The target was the lysozyme inhibitor LprI N-terminal domain-containing protein from Acinetobacter.

Target sequence: MKRVILLCLVLLSSCYVSAESYIQSKKLVRNSLVTCLKDPENSKFSAAYNSCLLDASNDFLEKANIEFKQQYNNGNANTRDLLTKDRNIYTRAIKFCEIYQNLSYEGFTKEALCKLQIAKEYLSLLKNGNSALPNNWKIEDRVDKLFIGY

Starting minibinder sequence: DALEALNKAYNDLIKAVYDLNQAQVAELRESGASEEEIEALKKAYRKIFISIEKEKFKAMEELKAARQ

This is the structural model for those sequences.
Amino acid sequence: MKRVILLCLVLLSSCYVSAESYIQSKKLVRNSLVTCLKDPENSKFSAAYNSCLLDASNDFLEKANIEFKQQYNNGNANTRDLLTKDRNIYTRAIKFCEIYQNLSYEGFTKEALCKLQIAKEYLSLLKNGNSALPNNWKIEDRVDKLFIGY
Amino acid sequence: DALEALNKAYNDLIKAVYDLNQAQVAELRESGASEEEIEALKKAYRKIFISIEKEKFKAMEELKAARQ
């Protein structure tokens, strides 16, 4: 009796740990980002504004790292190869966002929005098996548009 | 010119400080730090970014005045 109850609790805990959905992840990151931007000093100063965006990007990447490790450790060789290929593609895409540093005074903000959007889509690929990266990529300039369809 | 060089120097500093911010957040996460500790670090860096930007604006205004 007690061993059966304990085993059920352990199994439920394991399922709960792996159960954060993509939609829940988006809500958590969105809520944290909105809180960051509500501070007028963060919205007034572009370096602080951009740090809020980059923090949200890294929040998505941390969630992606957790999901990657779980799938990698539980996958076969073919799954591991696909996971590594996708991570390399998205890492290079995020790095390529740095090209915006060369283009304008506001390039740092465009870089941050680029990284945030790509990090969000990478997590979608890992959790849902799909990504909505546009063929004709354009950086969204409004934070609320990045979270449409959660 | 001198105004462009000053602006670039401050923007390069801001980028370097943000890279440090992200490296330290990653180190805290790997060490098992709480979300409260990570948020406190992020808030501390936001104050640093604001301070740097205020200093940048002050330095640029002083340089403009000196050139007149």
């Amino acid at each position: 009796m007690k061993r059966v109850i304990l085993l059920c609790l352990v199994l439920l805990s394991s399922c709960y740990v792996s159960a954060e959905s993509y939609i829940q992840s988006k809500k958590l990151v969105r809520n944290s980002l909105v809180t960051c931007l509500k501070d007028p000093e963060n919205s007034k100063f572009s370096a602080a504004y951009n740090s809020c965006l980059l923090d949200a990007s890294n929040d998505f990447l941390e969630k992606a790292n957790i999901e990657f490790k779980q799938q990698y450790n539980n996958g076969n060789a073919n799954t591991r190869d696909l996971l590594t290929k996708d991570r390399n593609i998205y890492t290079r895409a995020i790095k390529f966002c740095e090209i915006y540093q060369n283009l304008s005074y506001e390039g740092f903000t465009k870089e941050a929005l680029c990284k945030l959007q790509i990090a969000k889509e990478y997590l979608s690929l890992l959790k849902n098996g799909n990504s909505a990266l546009p063929n004709n990529w354009k950086i969204e300039d409004r934070v609320d548009k990045l979270f449409i369809g959660y | 010119d001198a105004l462009e060089a000053l602006n670039k120097a401050y923007n390069d500093l801001i980028k370097a400080v943000y890279d440090l911010n992200q490296a330290q957040v990653a180190e805290l996460r790997e060490s098992g730090a709480s979300e409260e500790e990570i948020e406190a670090l992020k808030k501390a860096y936001r104050k640093i970014f604001i301070s740097i930007e205020k200093e940048k604006f002050k330095a640029m205004e002083e340089l403009k005045a000196a050139r007149q």

All structures and binding effects described here were computed rather than measured.

The thing to know about Y18F is that it was predicted to weaken the interaction with the target. In the template, meaning the best design so far, Tyr18 on the binder's first helix lay against the target's Ser51 and Leu54. Phenylalanine kept the ring but lacked the hydroxyl, and the mutant could not be placed reliably on the target. The hydroxyl therefore seemed to matter, although it had no evident hydrogen bond in this template.

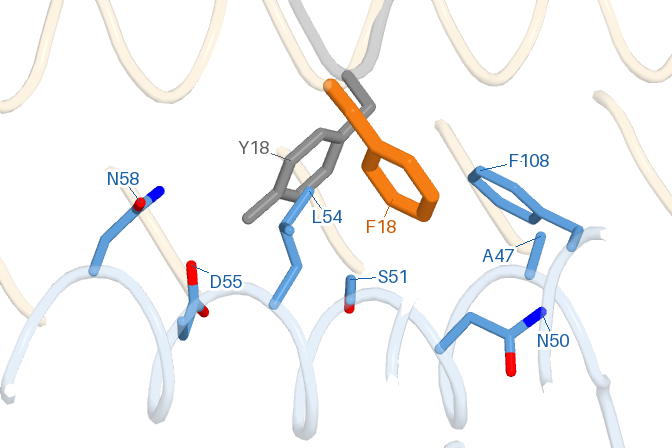
Y18F beside target Ser51, Leu54, Asp55 and Asn58, with the old side chain gray, the new one orange and target residues blue. The close-ups each come from a single predicted structure, whose polar contacts are dashed; only those that persist from model to model count as bonds in the text.

When K56I was introduced into the template, predicted binding declined sharply. Lys56, on the binder's second helix, had no consistent contact with the target, yet isoleucine there left the binding mode uncertain. The contacts did not explain this loss.

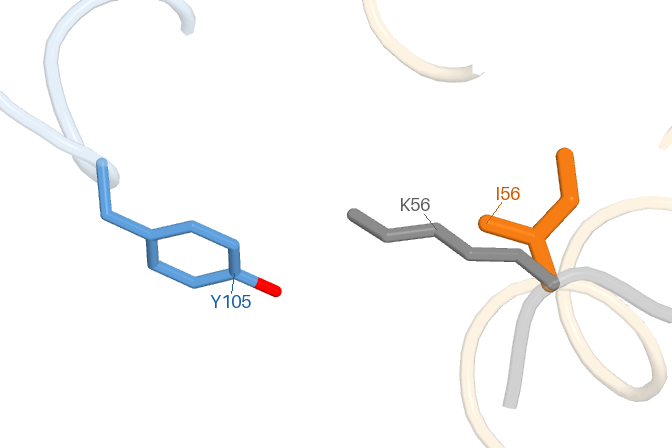
K56I overlaid on the template's pose, with target Tyr105.

For R46Y, the predicted outcome was a large loss of affinity. Arg46, on the second helix, rested against the target's Cys36 and Cys52 and formed a salt bridge with its Asp55. Tyrosine offered bulk but no positive charge, and no dependable complex emerged. Losing the charge pair was a likely cause.

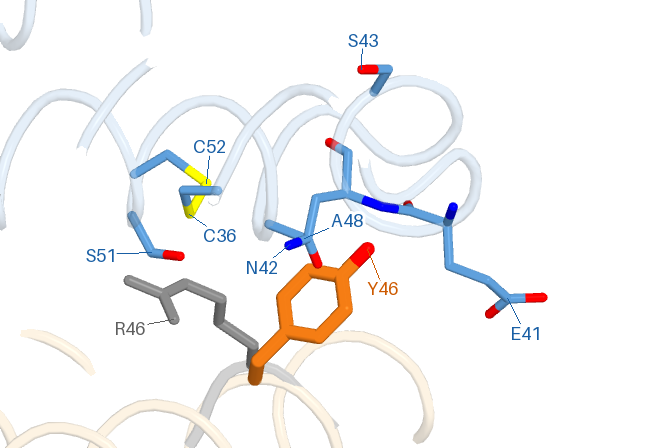
R46Y overlaid on the template's pose, near target Cys36, Ser51 and Cys52.

As a variant of the template, I50Y was predicted to be a much weaker binder. Ile50, one turn further along the second helix, nestled among the target's Glu41, Phe45 and Ala48. The mutant had no well-defined position on the target, perhaps because a long, rigid ring did not fit a space suited to a compact aliphatic side chain.

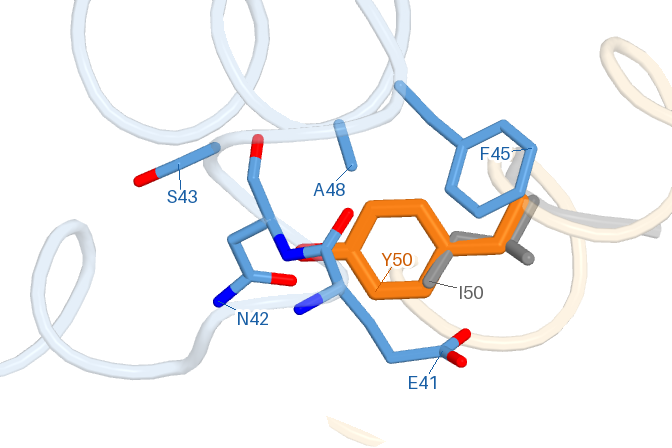
I50Y overlaid on the template's pose, near target Glu41, Phe45 and Ala48.

In the modelled complex, the R46I mutant bound far less favorably than the template, and its placement was unreliable. Isoleucine could in principle have supplied nonpolar contact with the target's cysteines, but it was shorter than arginine and could not pair with target Asp55. As with tyrosine, hydrophobic surface apparently did not make up for the charge.

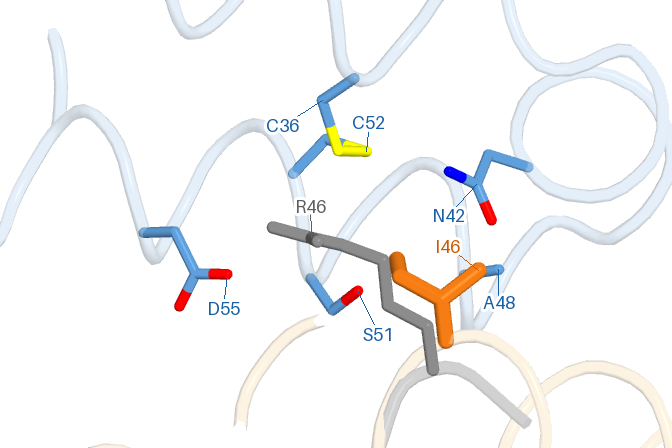
R46I overlaid on the template's pose, near target Cys36, Cys52 and Asp55.

What mattered about F57L was that it weakened the predicted interaction. Phe57, on the binder's second helix, did not touch the target steadily in this template. Exchanging its ring for the smaller leucine nevertheless made the docking uncertain, for reasons the template's contacts did not reveal.

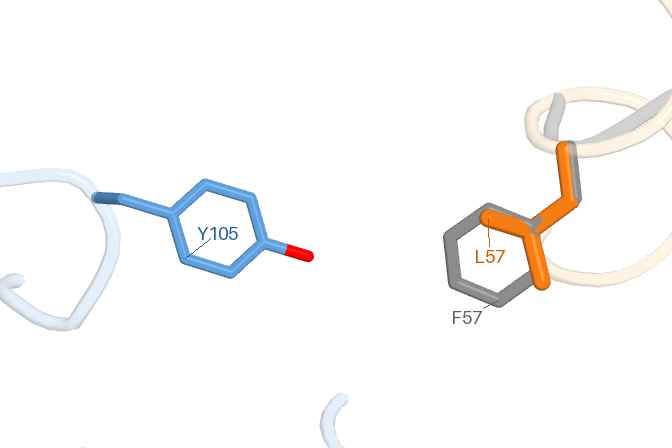
F57L overlaid on the template's pose, with target Tyr105.

With R29A introduced into the template, computed binding fell steeply. Arg29, late in the first helix, made a salt bridge with the target's Asp59 and leaned on its Glu62. Alanine had neither the reach nor the charge to engage this acidic patch, which probably explained why the mutant found no convincing binding mode.

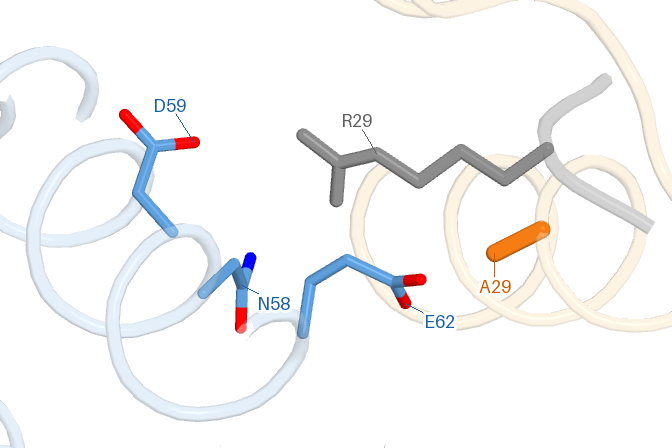
R29A with target Asn58, Asp59 and Glu62.

The predicted outcome for E53Q was a large drop in affinity. Glu53, on the second helix, touched the target's Phe45 and hydrogen-bonded to Ser46 and to the backbone at Ser46 and Ala47. Glutamine had nearly the same shape, but the mutant's position was unresolved. A carboxylate accepts hydrogen bonds through both oxygens, and a neutral amide was presumably a poorer partner for those backbone groups.

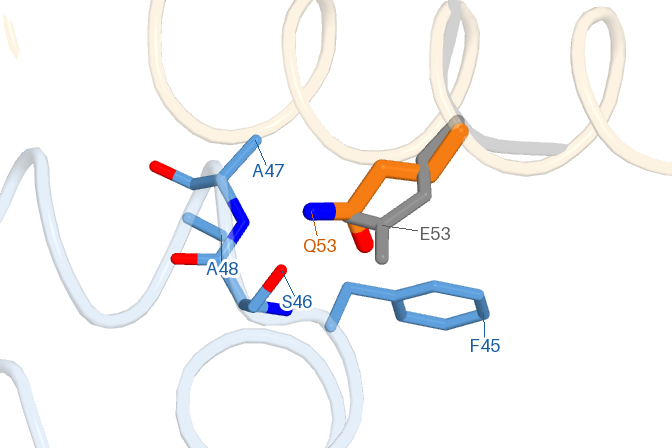
E53Q overlaid on the template's pose, with target Phe45, Ser46, Ala47 and Ala48.

As a variant of the same template, E53L was also expected to bind much more weakly, and it gave no trustworthy complex. Leucine might have suited the target's Phe45, but its side chain could form no hydrogen bonds. Together, the two replacements suggested that this site needed the carboxylate itself.

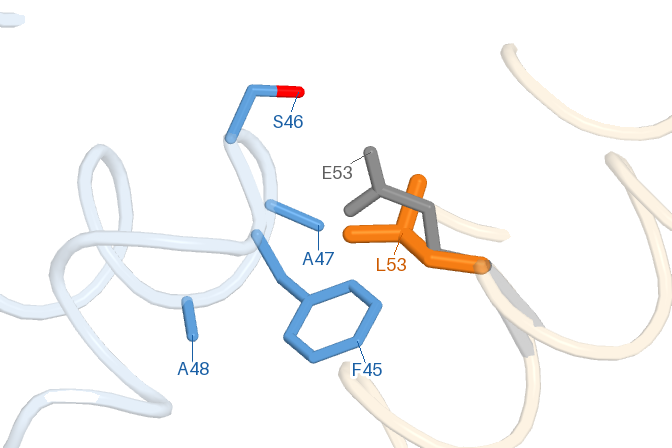
E53L overlaid on the template's pose, with target Phe45, Ser46, Ala47 and Ala48.

In the calculations, the I14E mutant bound far less favorably than the template. Ile14, on the first helix, made a nonpolar contact with the target's Ala47. With glutamate there, the binder could not be positioned with confidence. Bringing a charge against a methyl group would cost hydration and offer no polar partner in return, a plausible reason for the loss.

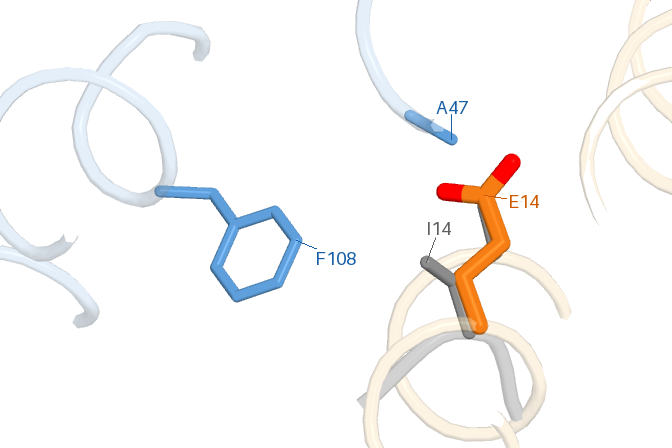
I14E overlaid on the template's pose, with target Ala47 and Phe108.

The point to note about K15Y is that it was predicted to strengthen the interaction. Lys15, on the first helix, had touched only the target's Gln101. Tyrosine kept that contact, settled against target Phe108 and hydrogen-bonded to target Glu111, while the binder's neighboring Ile14 also reached Phe108. A ring tipped with a hydroxyl seemed well matched to this part aromatic, part polar surface. This mutant became the template.

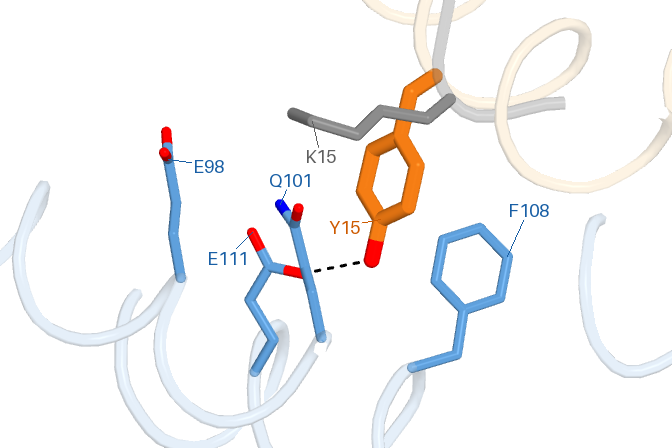
K15Y with target Glu98, Gln101, Phe108 and Glu111.

When K54M was introduced into the new template, predicted binding declined sharply. Lys54, on the second helix, lay against the target's Phe45. Methionine offered a similarly flexible chain, yet the binding mode became uncertain. The positive charge may have helped near the aromatic ring or the target's acidic residues, but no salt bridge had been seen, so the contacts left the cause open.

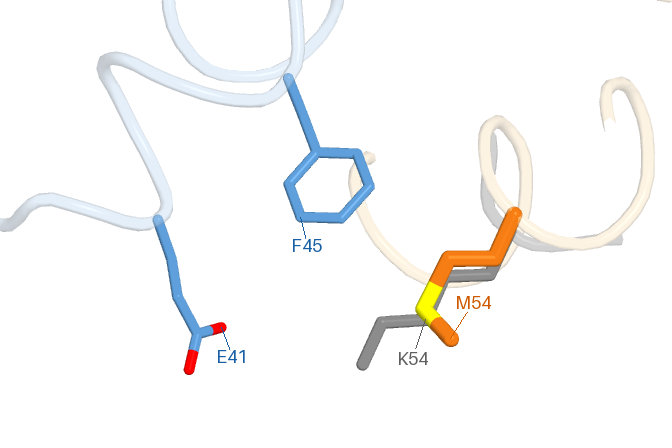
K54M with target Glu41 and Phe45.

For N21Q, the predicted outcome was a gain of affinity. Asn21, on the first helix, had only grazed the target's Asp55. Glutamine, longer by one methylene, formed a hydrogen bond to it, and the binder's Tyr18 gained hydrogen bonds to the side chain and backbone of the same aspartate. These additions apparently outweighed the loss of the salt bridge from binder Arg29 to target Asp59. The replacement was carried forward alongside K15Y.

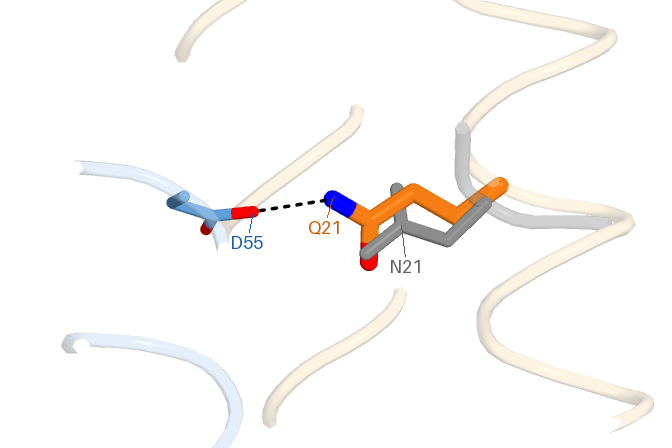
N21Q with target Asp55.

As a variant of that template, K42R was predicted to be a stronger binder. Lys42, on the second helix, had touched the target's Asp55 but formed a salt bridge only with its Asp59. Arginine paired with both, probably because its broad guanidinium group could span the two carboxylates. Elsewhere, binder Arg29 recovered its bridge to Asp59, and binder Gln22 regained a hydrogen bond to target Asn58 that had been present at the start. The template now carried K15Y, N21Q and K42R.

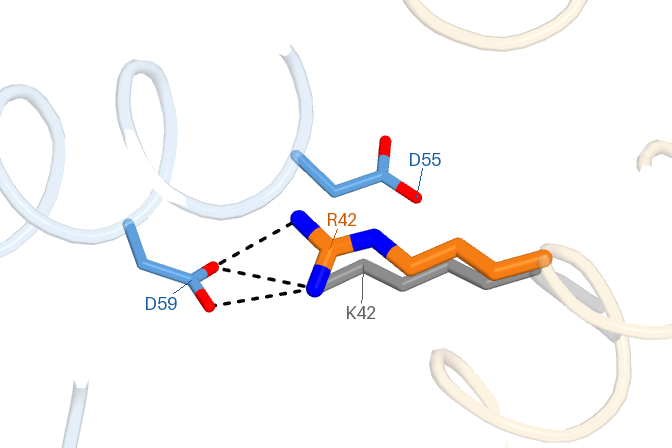
K42R with target Asp55 and Asp59.

In the modelled complex, the R42M mutant bound far less favorably than the template and had no reliable orientation. Methionine retained a long chain but could not form salt bridges with the target's Asp55 and Asp59. Set beside lysine and arginine, it suggested that positive charge was the main requirement here, with arginine making better use of the site.

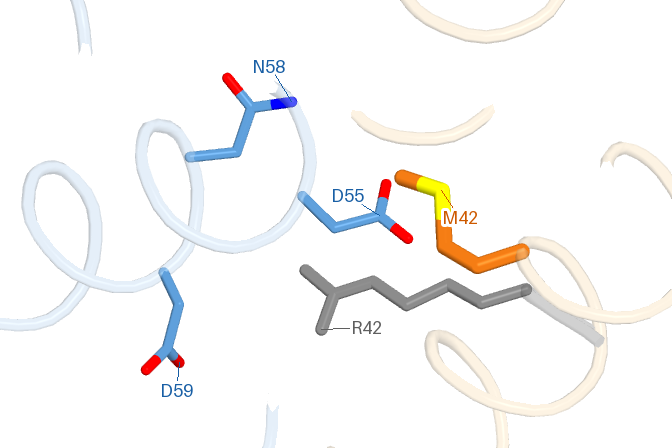
R42M with target Asp55, Asn58 and Asp59.

The thing to know about R46L is that it greatly weakened the predicted interaction. Leucine still touched the target's Cys36 and picked up its Asn42 and Ala48, but gave up Cys52 and the salt bridge with Asp55. The binder's Tyr18 also lost its hydrogen bonds to Asp55. Arg46 thus appeared to support a wider polar network that new packing could not replace.

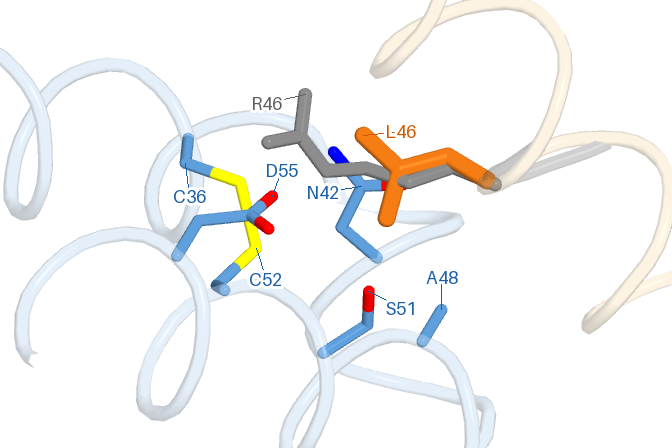
R46L with target Cys36, Asn42, Ala48, Cys52 and Asp55.

When R46F was put into the template, computed binding again fell steeply, and no clear docking arrangement was found. Phenylalanine, like tyrosine, isoleucine and leucine, had no charge to offer the target's Asp55. That aromatic and aliphatic side chains fared alike pointed to the missing guanidinium group as the shared problem.

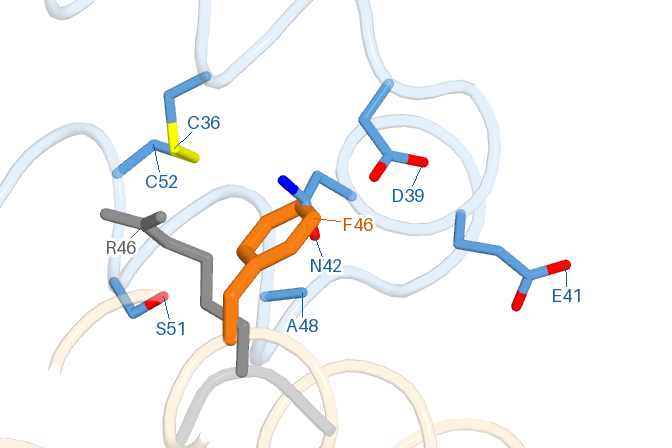
R46F overlaid on the template's pose, near target Cys36, Ala48 and Cys52.

The predicted outcome for Y18N was a large loss of affinity. In this template, the binder's Tyr18 covered the target's Ser51 and Leu54 and hydrogen-bonded to Asp55, Asn58 and the backbone at Leu54 and Asp55. The shorter asparagine merely brushed Leu54, and binder Ile14 lost touch with target Ala47. Since phenylalanine had also fared worse, the position seemed to need both the ring and the hydroxyl at its tip.

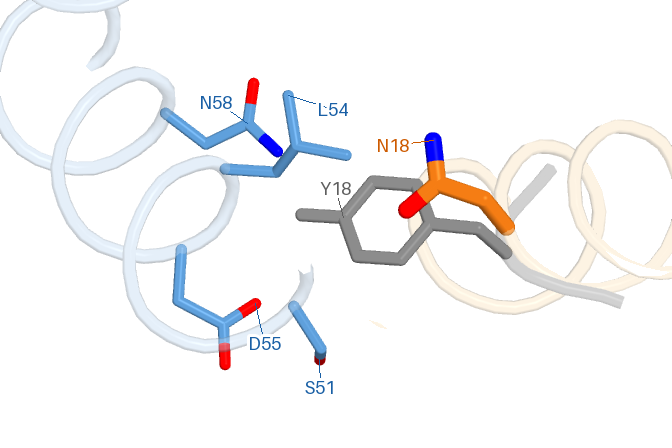
Y18N with target Ser51, Leu54, Asp55 and Asn58.

As a variant of the template, R29K was predicted to be a weaker binder. Lysine kept the charge and the contact with the target's Glu62, but its salt bridge went to Glu62 instead of Asp59, and binder Gln22 lost its hydrogen bond to target Asn58. The decline was milder than with alanine in the earlier template, suggesting that charge did part of the work and arginine's reach and shape did the rest.

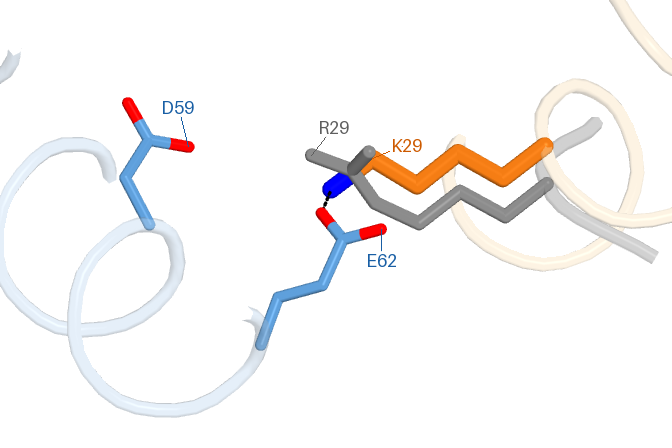
R29K with target Asp59 and Glu62.

The best design overall combined K15Y, N21Q and K42R. It was predicted to bind far better than the starting design, with a confidently modelled interface.

Final sequence: DALEALNKAYNDLIYAVYDLQQAQVAELRESGASEEEIEALRKAYRKIFISIEKEKFKAMEELKAARQ

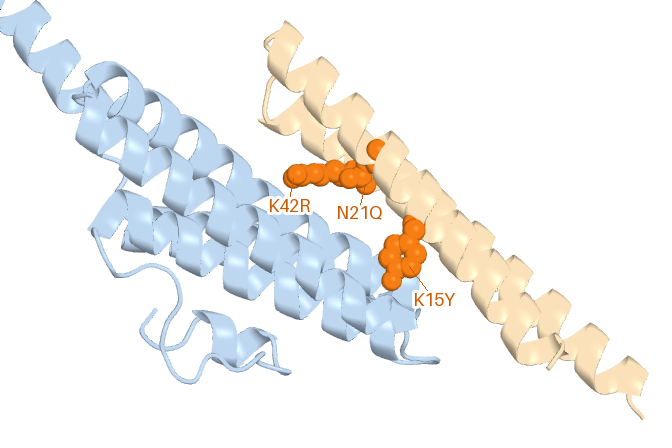
The final complex, with the target pale blue, the binder pale orange and the side chains that differ from the start as orange spheres.

The predictions favored a binder that met the target's acidic helical face with arginines: Arg46 for Asp55, Arg42 for Asp55 and Asp59, and Arg29 for Asp59 and Glu62. Around them, the binder's Tyr18 supplied a ring and a hydroxyl, while Gln21 and Gln22 offered amides to target Asp55 and Asn58. Binder Tyr15 suited target Gln101, Phe108 and Glu111, with a nonpolar Ile14 against Ala47 and Phe108.

Near the target's Phe45, the models favored a carboxylate at binder position 53 for hydrogen bonds to Ser46 and Ala47, a compact Ile50, and Lys54. Binder Phe57 also touched Phe45 in the final design, and Phe49, which was never varied, covered target Ala47 and Ser51.

The changes to avoid, by these predictions, were neutral residues at binder positions 29, 42, 46, 53 and 54, lysine at 29, an acid at 14, a bulky ring at 50, and loss of the ring or hydroxyl at 18. The binder's Lys56 and Phe57 were also best kept, since replacing either lowered predicted binding even when it had no steady contact with the target.